# Mutating a minibinder against a MobA/VirD2-like nuclease domain

The target, from a Bacteroidales MobA/VirD2-like nuclease domain-containing protein: MIGKIKKGSGFKGCVNYVLGKEQAALLHADGVLTESRGDIIRSFCMQTGMNPDLKKPVGHIALSYSPVDTPKLTDEKMIQLAQEYMREMKITDRQYIIVRHQDREHPHVHIVFNRIDNNGKTISDRNDMYRNEQVCKKLKAKHGLYFAGGKEQVKQHRLKEPDKSKYEI

The starting 84-residue minibinder: GTVIEGYRLAMAAAIEAFPGQPDQYREFDIGLLRVMASHQDLANVEAMKAAMTAQERRDLRALIELANRQAGRRFPELERTFLR

Backbone model:
């Protein structure tokens, strides 16, 4: 489980990107109208106006998983993991959508959320890259998720590199 | 008044009306968005009220009256903004 965080200025561009992909599936939404993409965009933009001073109100998180975990990753499970991720990241009382893409070997979802919360307060991004790493480790352990990493993970495989005392690194 | 500022006033009332009631708060928020979100680009609330359908006006009145009942008080700013 790996999370990648981006922040942006416009919901129209972000929502069109995440929902415009072929085979994009809207898994879940909260605090937004969902009858059309335009309704989603208008819902986000309405609440963004409650705090016009925030330059980057768009929160965009990609959560990626190992192909090994695919049998566990039902739509319901991916919704649960995304919701637990947001709670652990202190992303609460917000508008959001969860969108699944199937254009890659690695299963993944996109979370698009409003950094202006339901009370017009800003959801802090302080140390969010560090917090993201800690939260992903915690959720990986809690849910028994495997992370294969990139192709370079094979180089670190212990079976390949026992040396003198062949197990020392 | 902007339409977005009108939305903010209504949501402040919802926070008071539905303490510890997240589902009712959410239903109020969604109901309000259903009425107002397609009008957000209008210059002000007066332009929005002129463009609203009769059903949207009834729905908005019902939402404000629900907030009044749940809070046990009227919200005069909301009524002046939307119902006058």

The site combined a target helix, bearing Arg42, Met46, Gly49 and Met50, with the stretch from Asp30 to Leu33 and a loop holding Asn118 and Asn119. The binder met it with helices 1 and 2.

All structures and binding changes here were computational predictions, not observations. Each variant was built on and compared with the reference, the best design up to that point.

## Ala37Met

Binder Ala37, in helix 2, rested against target Arg42. According to the prediction, Ala37Met made the binder far worse at holding the target. No reliable complex emerged, perhaps because the long side chain lacked room. The starting design remained the reference.

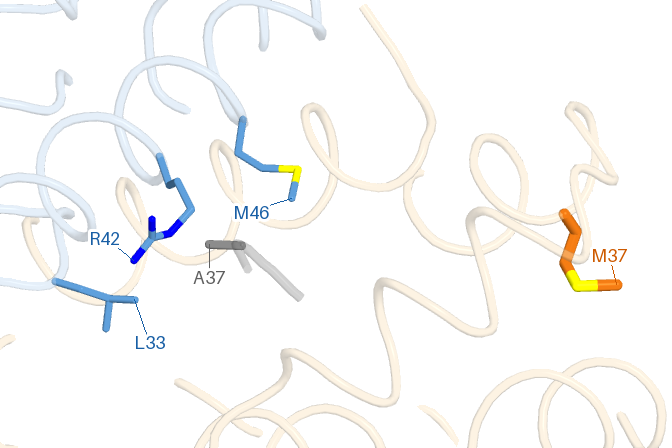
Ala37Met overlaid on the reference pose, with the old side chain gray, the new one orange, and target Leu33, Arg42 and Met46 blue. Throughout, dashed lines are the polar contacts of just the one model drawn; the text counts only contacts that most of the models share.

## Ala10Ile/Ala12Glu

Neither alanine, both in binder helix 1, had a lasting contact with the target. Here Ala10Ile/Ala12Glu raised predicted binding greatly, and the variant became the reference. The new residues made no lasting contact either, so contacts did not explain the gain. An effect on the binder's own fold was one possibility.

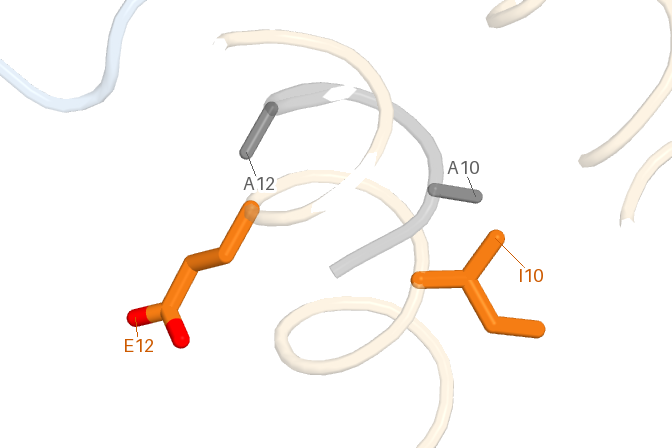
Ala10Ile/Ala12Glu, with no target residue near enough to draw.

## Tyr25Lys/Gln40Met

In binder helix 2, Tyr25 lay against target Asn118 and hydrogen-bonded to its backbone. Gln40 did the same with target Arg42 and also touched Met46. The modelled interaction between the target and the Tyr25Lys/Gln40Met variant suffered badly, with no dependable binding mode. Methionine could not have replaced the amide's hydrogen bond, though either mutation might have been responsible.

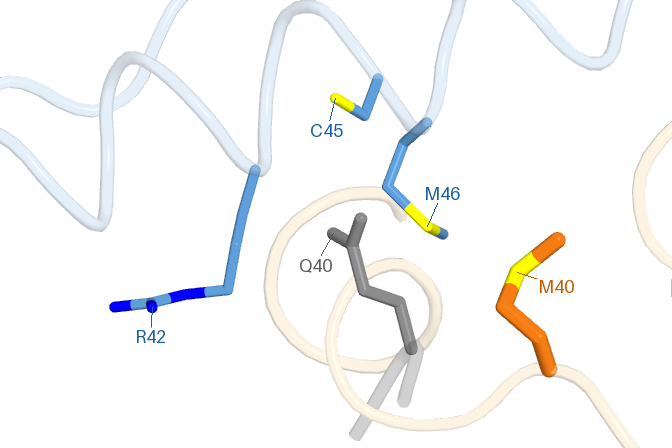
Gln40Met overlaid on the reference pose beside target Arg42, Cys45 and Met46.

## Asp29Arg/Arg34Gln

Binder Asp29 grazed target Gln47, while Arg34, also in helix 2, leaned on target Leu33. The prediction was that Asp29Arg/Arg34Gln left the binder much less able to hold the target. Its placement became uncertain, possibly through the charge reversal at 29 or the shorter side chain at 34.

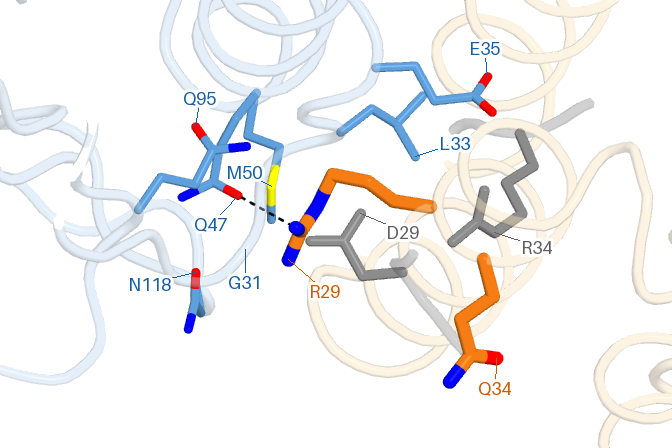
Asp29Arg/Arg34Gln among target residues including Leu33, Gln47 and Asn118.

## Ile4Val/Arg34Ile

Ile4, early in binder helix 1, covered target Gly49, and binder Arg34 touched target Leu33. Ile4Val/Arg34Ile sharply lowered computed binding and gave no convincing complex. Valine may have been too short to reach the glycine, or branched isoleucine a poor substitute for flexible arginine. Neither mutation was tested alone.

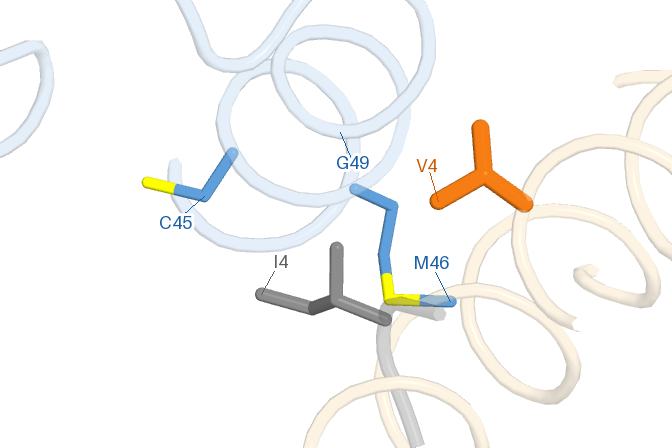
Ile4Val overlaid on the reference pose near target Cys45, Met46 and Gly49.

## Tyr25Gln/Ile30Leu

Binder Tyr25 hydrogen-bonded to the backbone of target Asn118, and Ile30, further along helix 2, sat on target Gly31 and Val32. The predicted interaction with the target benefited from Tyr25Gln/Ile30Leu, and this variant became the reference.

Gln25 kept the backbone bond and added one to target Asn119. Leu30 covered the same residues as isoleucine, while binder Tyr7 lost contact with target Gln47. A smaller residue at 25 could have helped, as could leucine's greater preference for helices.

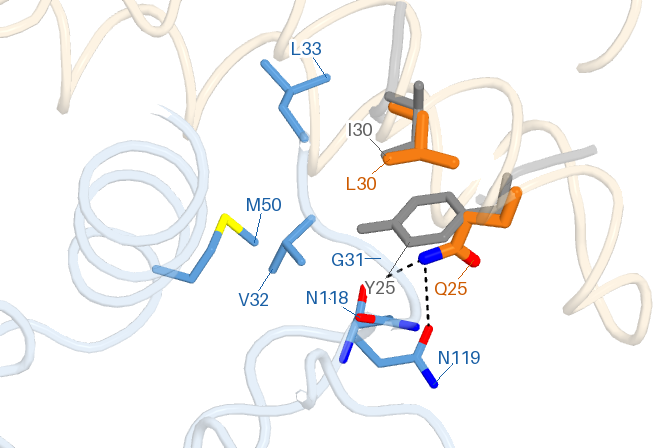
Tyr25Gln/Ile30Leu with target Gly31, Val32, Asn118 and Asn119.

## Tyr7Thr/Met11His

In binder helix 1, Tyr7 pressed on target Met46 and Met11 on target Met50. According to the model, Tyr7Thr/Met11His made the binder far poorer at gripping the target, and no trustworthy arrangement was found. Methionines pair well with aromatic and other nonpolar groups, so the more polar replacements probably removed useful packing.

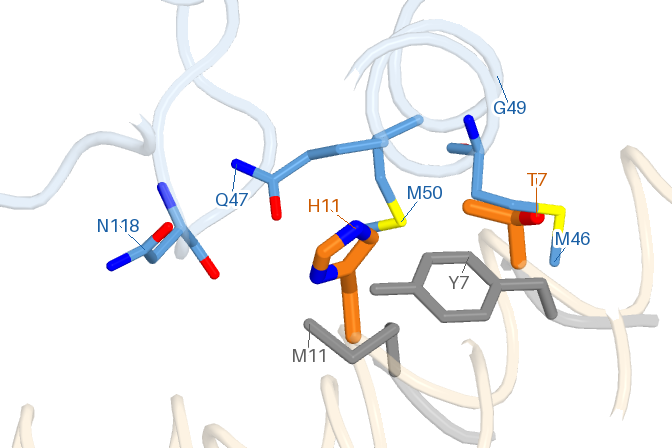
Tyr7Thr/Met11His overlaid on the reference pose by target Met46, Gln47 and Met50.

## Leu30Lys

Binder Leu30 lay over target Gly31 and Val32. Here Leu30Lys lowered expected binding steeply. The binder could not be placed with confidence, plausibly because burying a charge against this small nonpolar patch was costly.

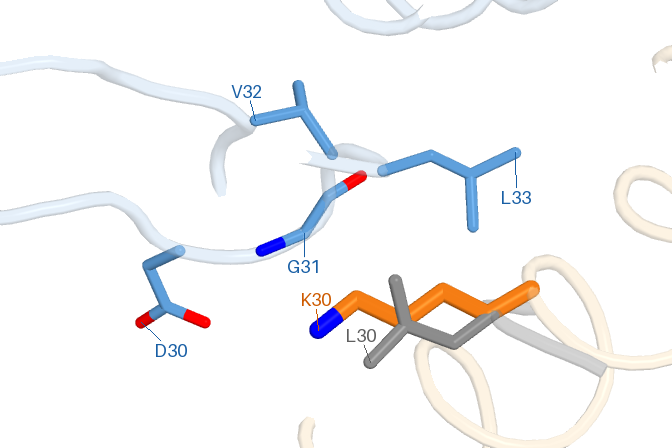
Leu30Lys overlaid on the reference pose next to target Asp30, Gly31, Val32 and Leu33.

## Tyr7Phe/Asp29Ser

Binder Tyr7 contacted target Met46, and binder Asp29 now brushed target Asn118. The computed interaction between the target and the Tyr7Phe/Asp29Ser variant suffered heavily.

Phe7 touched target Cys45 and Met46, Ser29 also met Met46, and binder Gln25 lost its bond to the target Asn118 backbone. This suggested a less favorable seating of the binder, which could have followed from either mutation.

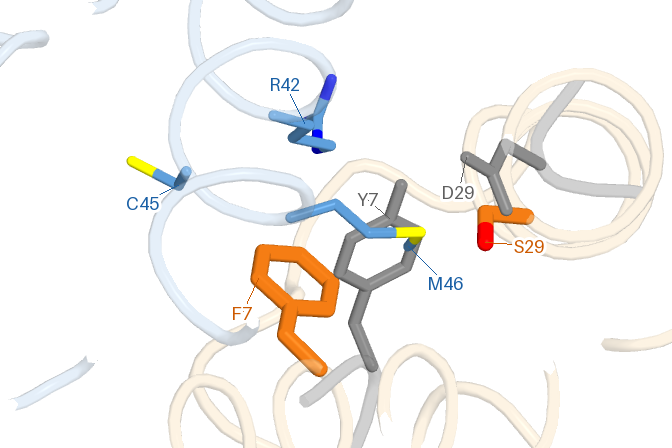
Tyr7Phe/Asp29Ser with target Arg42, Cys45 and Met46, the reference overlaid on the variant's pose.

## Ala37Val

Binder Ala37 only skimmed target Leu33, Arg42 and Met46 in this reference. By the prediction, Ala37Val made the binder about as good at holding the target as before, and it was not carried forward. Valine sat more firmly against target Leu33 and Arg42. The position apparently had room for a small branched group, though not for methionine.

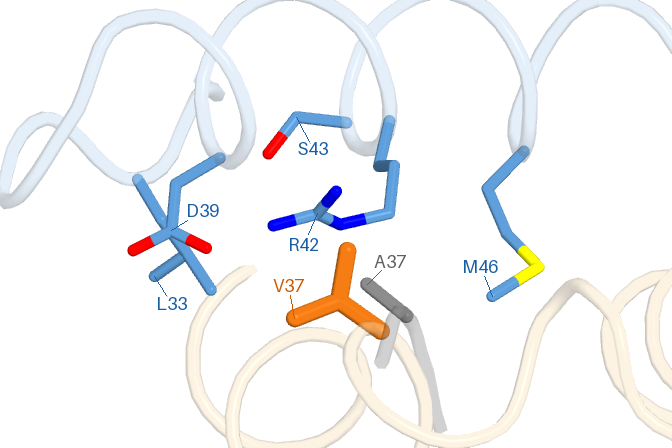
Ala37Val with target Leu33, Arg42, Ser43 and Met46.

## Arg8Lys

Arg8, in binder helix 1, lay along target Met50. Arg8Lys lowered predicted binding by a large margin. Lysine kept both the charge and the contact, but binder Gln25 lost its hydrogen bonds to target Asn118 and Asn119. That distant change may have reflected a subtle repositioning, although the contacts did not clearly explain so large a loss.

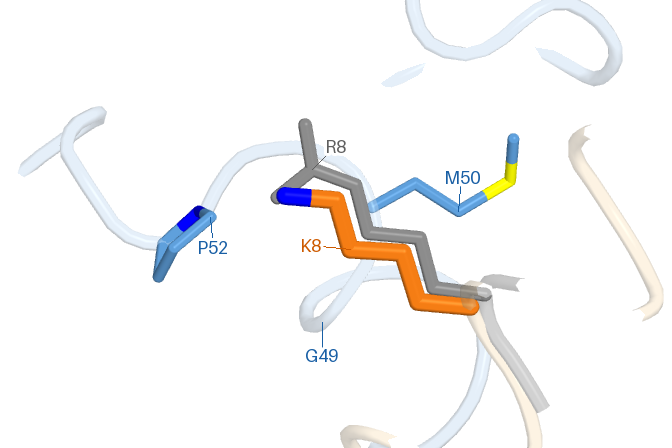
Arg8Lys beside target Gly49, Met50 and Pro52.

## Leu30Phe

Binder Leu30 covered target Gly31 and Val32. The modelled interaction with the target suffered greatly in the Leu30Phe variant. Phenylalanine found no stable contact, suggesting that hydrophobicity was not enough and that the ring fitted poorly where leucine and isoleucine had sat.

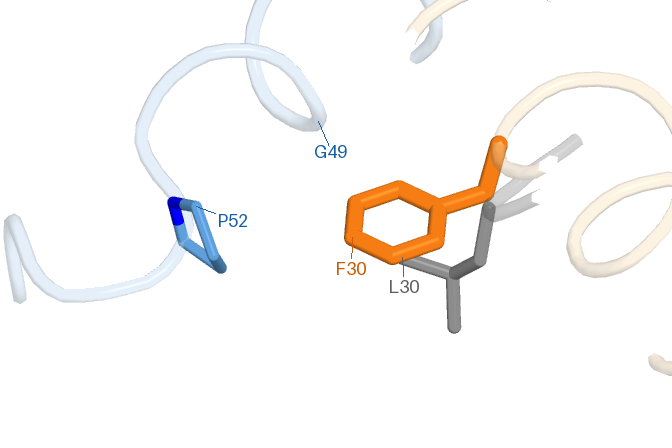
Leu30Phe with target Gly49 and Pro52, the reference overlaid on the variant's pose.

## Ile4Ser

Binder Ile4 rested on target Met46 and Gly49. According to the prediction, Ile4Ser left the binder much worse at holding the target. Serine made no persistent contact, and the binder shifted position. Glycine leaves an open spot on a helix surface, which a small polar residue probably could not fill.

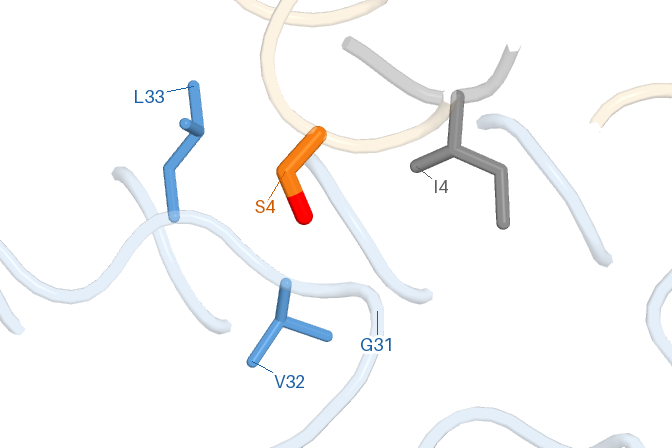
Ile4Ser with target Gly31, Val32 and Leu33, the reference overlaid on the variant's pose.

## Ile15Leu/Ala37Pro

Ile15, in binder helix 1, touched target Asn119, while binder Ala37 lightly met target Leu33, Arg42 and Met46. Here Ile15Leu/Ala37Pro cut computed binding severely, leaving no reliable complex. Proline lacks the backbone NH that helices use for hydrogen bonding, making it the likelier cause, although Leu15 could have contributed.

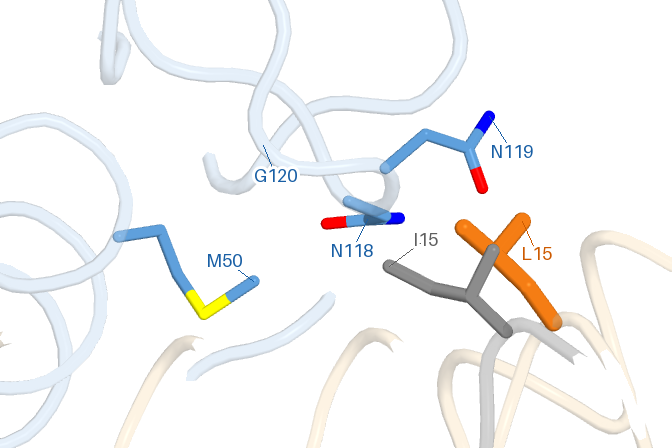
Ile15Leu overlaid on the reference pose near target Met50, Asn118, Asn119 and Gly120.

## Gln25Leu

Binder Gln25 hydrogen-bonded to target Asn119 and the backbone of Asn118. The predicted interaction between the target and the Gln25Leu variant benefited, making it the new reference.

Leucine only grazed the two asparagines, while binder Tyr7 regained its contact with target Gln47. The hydrogen bonds thus seemed dispensable, perhaps because water could satisfy the same groups. Leucine may also have steadied helix 2.

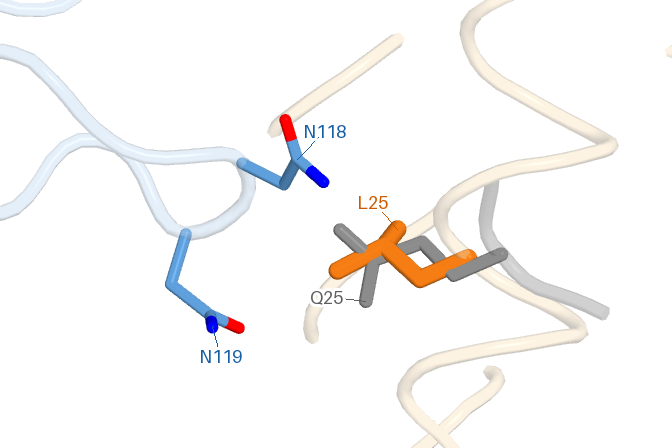
Gln25Leu beside target Asn118 and Asn119.

## Glu12Lys/Arg26Pro

Binder Glu12 made glancing contact with target Met50, and Arg26, in helix 2, lay against target Asp30 in a salt bridge. The model judged that Glu12Lys/Arg26Pro made the binder far worse at holding the target, and it gave no credible placement. Proline could not form the bridge and probably strained the helix, but the charge reversal at 12 was not tested separately.

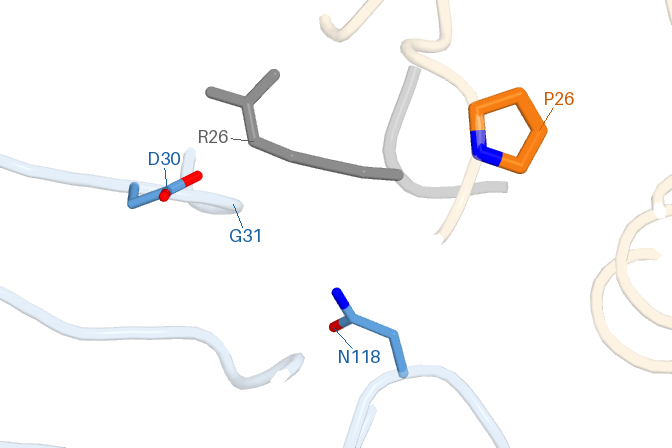
Arg26Pro overlaid on the reference pose by target Asp30, Gly31 and Asn118.

## Val3Tyr/Ile4Leu

In binder helix 1, Val3 just reached target Met46, and Ile4 covered both Met46 and Gly49. Val3Tyr/Ile4Leu lowered predicted binding.

Both new residues settled on target Met46, but Leu4 missed Gly49. Packing was also lost between binder Arg26 and target Asp30, and between binder Gln40 and target Met46. The added tyrosine contact apparently did not repay these losses.

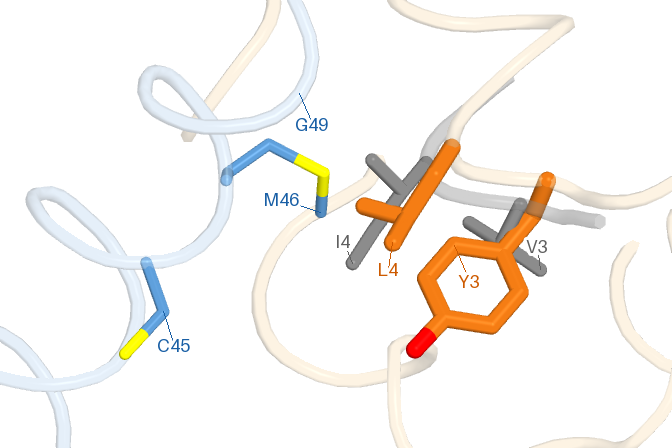
Val3Tyr/Ile4Leu with target Cys45, Met46 and Gly49.

## Tyr7Ile/Met36Tyr

Binder Tyr7 spanned target Met46, Gln47 and Met50, while Met36, in binder helix 2, brushed Met46. The expected interaction with the target suffered severely in the Tyr7Ile/Met36Tyr variant, and no well-defined complex emerged. Losing the broad ring at 7 or crowding target Met46 from position 36 could have been the cause.

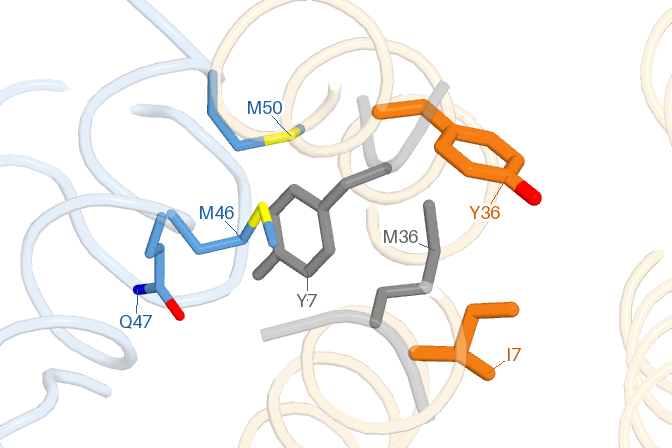
Tyr7Ile/Met36Tyr overlaid on the reference pose with target Met46, Gln47 and Met50.

## Ala10Ile/Ala12Glu/Tyr25Leu/Ile30Leu

The best design was the reference established by Gln25Leu. It differed from the start by these four mutations and was predicted to bind far better, with a confidently modelled interface.

Its sequence: GTVIEGYRLIMEAAIEAFPGQPDQLREFDLGLLRVMASHQDLANVEAMKAAMTAQERRDLRALIELANRQAGRRFPELERTFLR

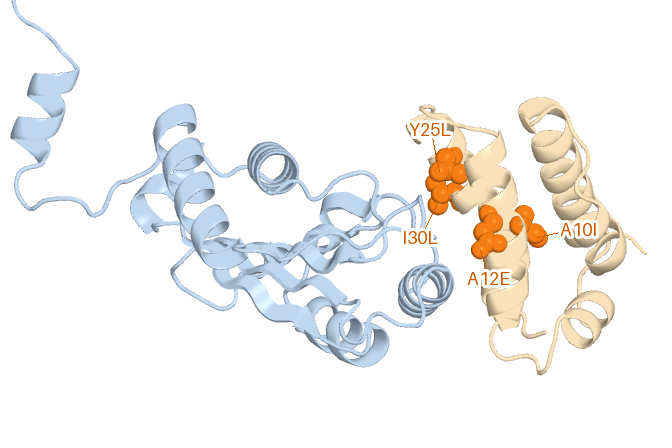
The final complex, with the target pale blue, the binder pale orange, and side chains that differ from the start as orange spheres.

## What the predictions favored

The predictions favored a largely nonpolar face on binder helix 1 against target Met46, Gly49 and Met50. Isoleucine at 4 covered the glycine, tyrosine at 7 spanned both methionines, and Arg8 and Met11 met Met50. Further along, Ile15 reached target Asn119.

On helix 2, they favored a medium aliphatic residue at 30 over target Gly31 and Val32, a small residue at 37, and leucine over glutamine at 25. The best design also kept Arg26 paired with target Asp30, Arg34 on target Leu33, and Gln40 bonded to the target Arg42 backbone. Binder Leu33, never varied, touched target Leu33, Ser43 and Met46. Outside the main contacts, Ile10 and Glu12 were favored as a pair.

The single mutations disfavored serine at 4, lysine at 8, lysine or phenylalanine at 30, and methionine at 37. Prolines in helix 2 and replacements of binder Tyr7 or Arg34 also looked best avoided, though that evidence came only from paired mutations.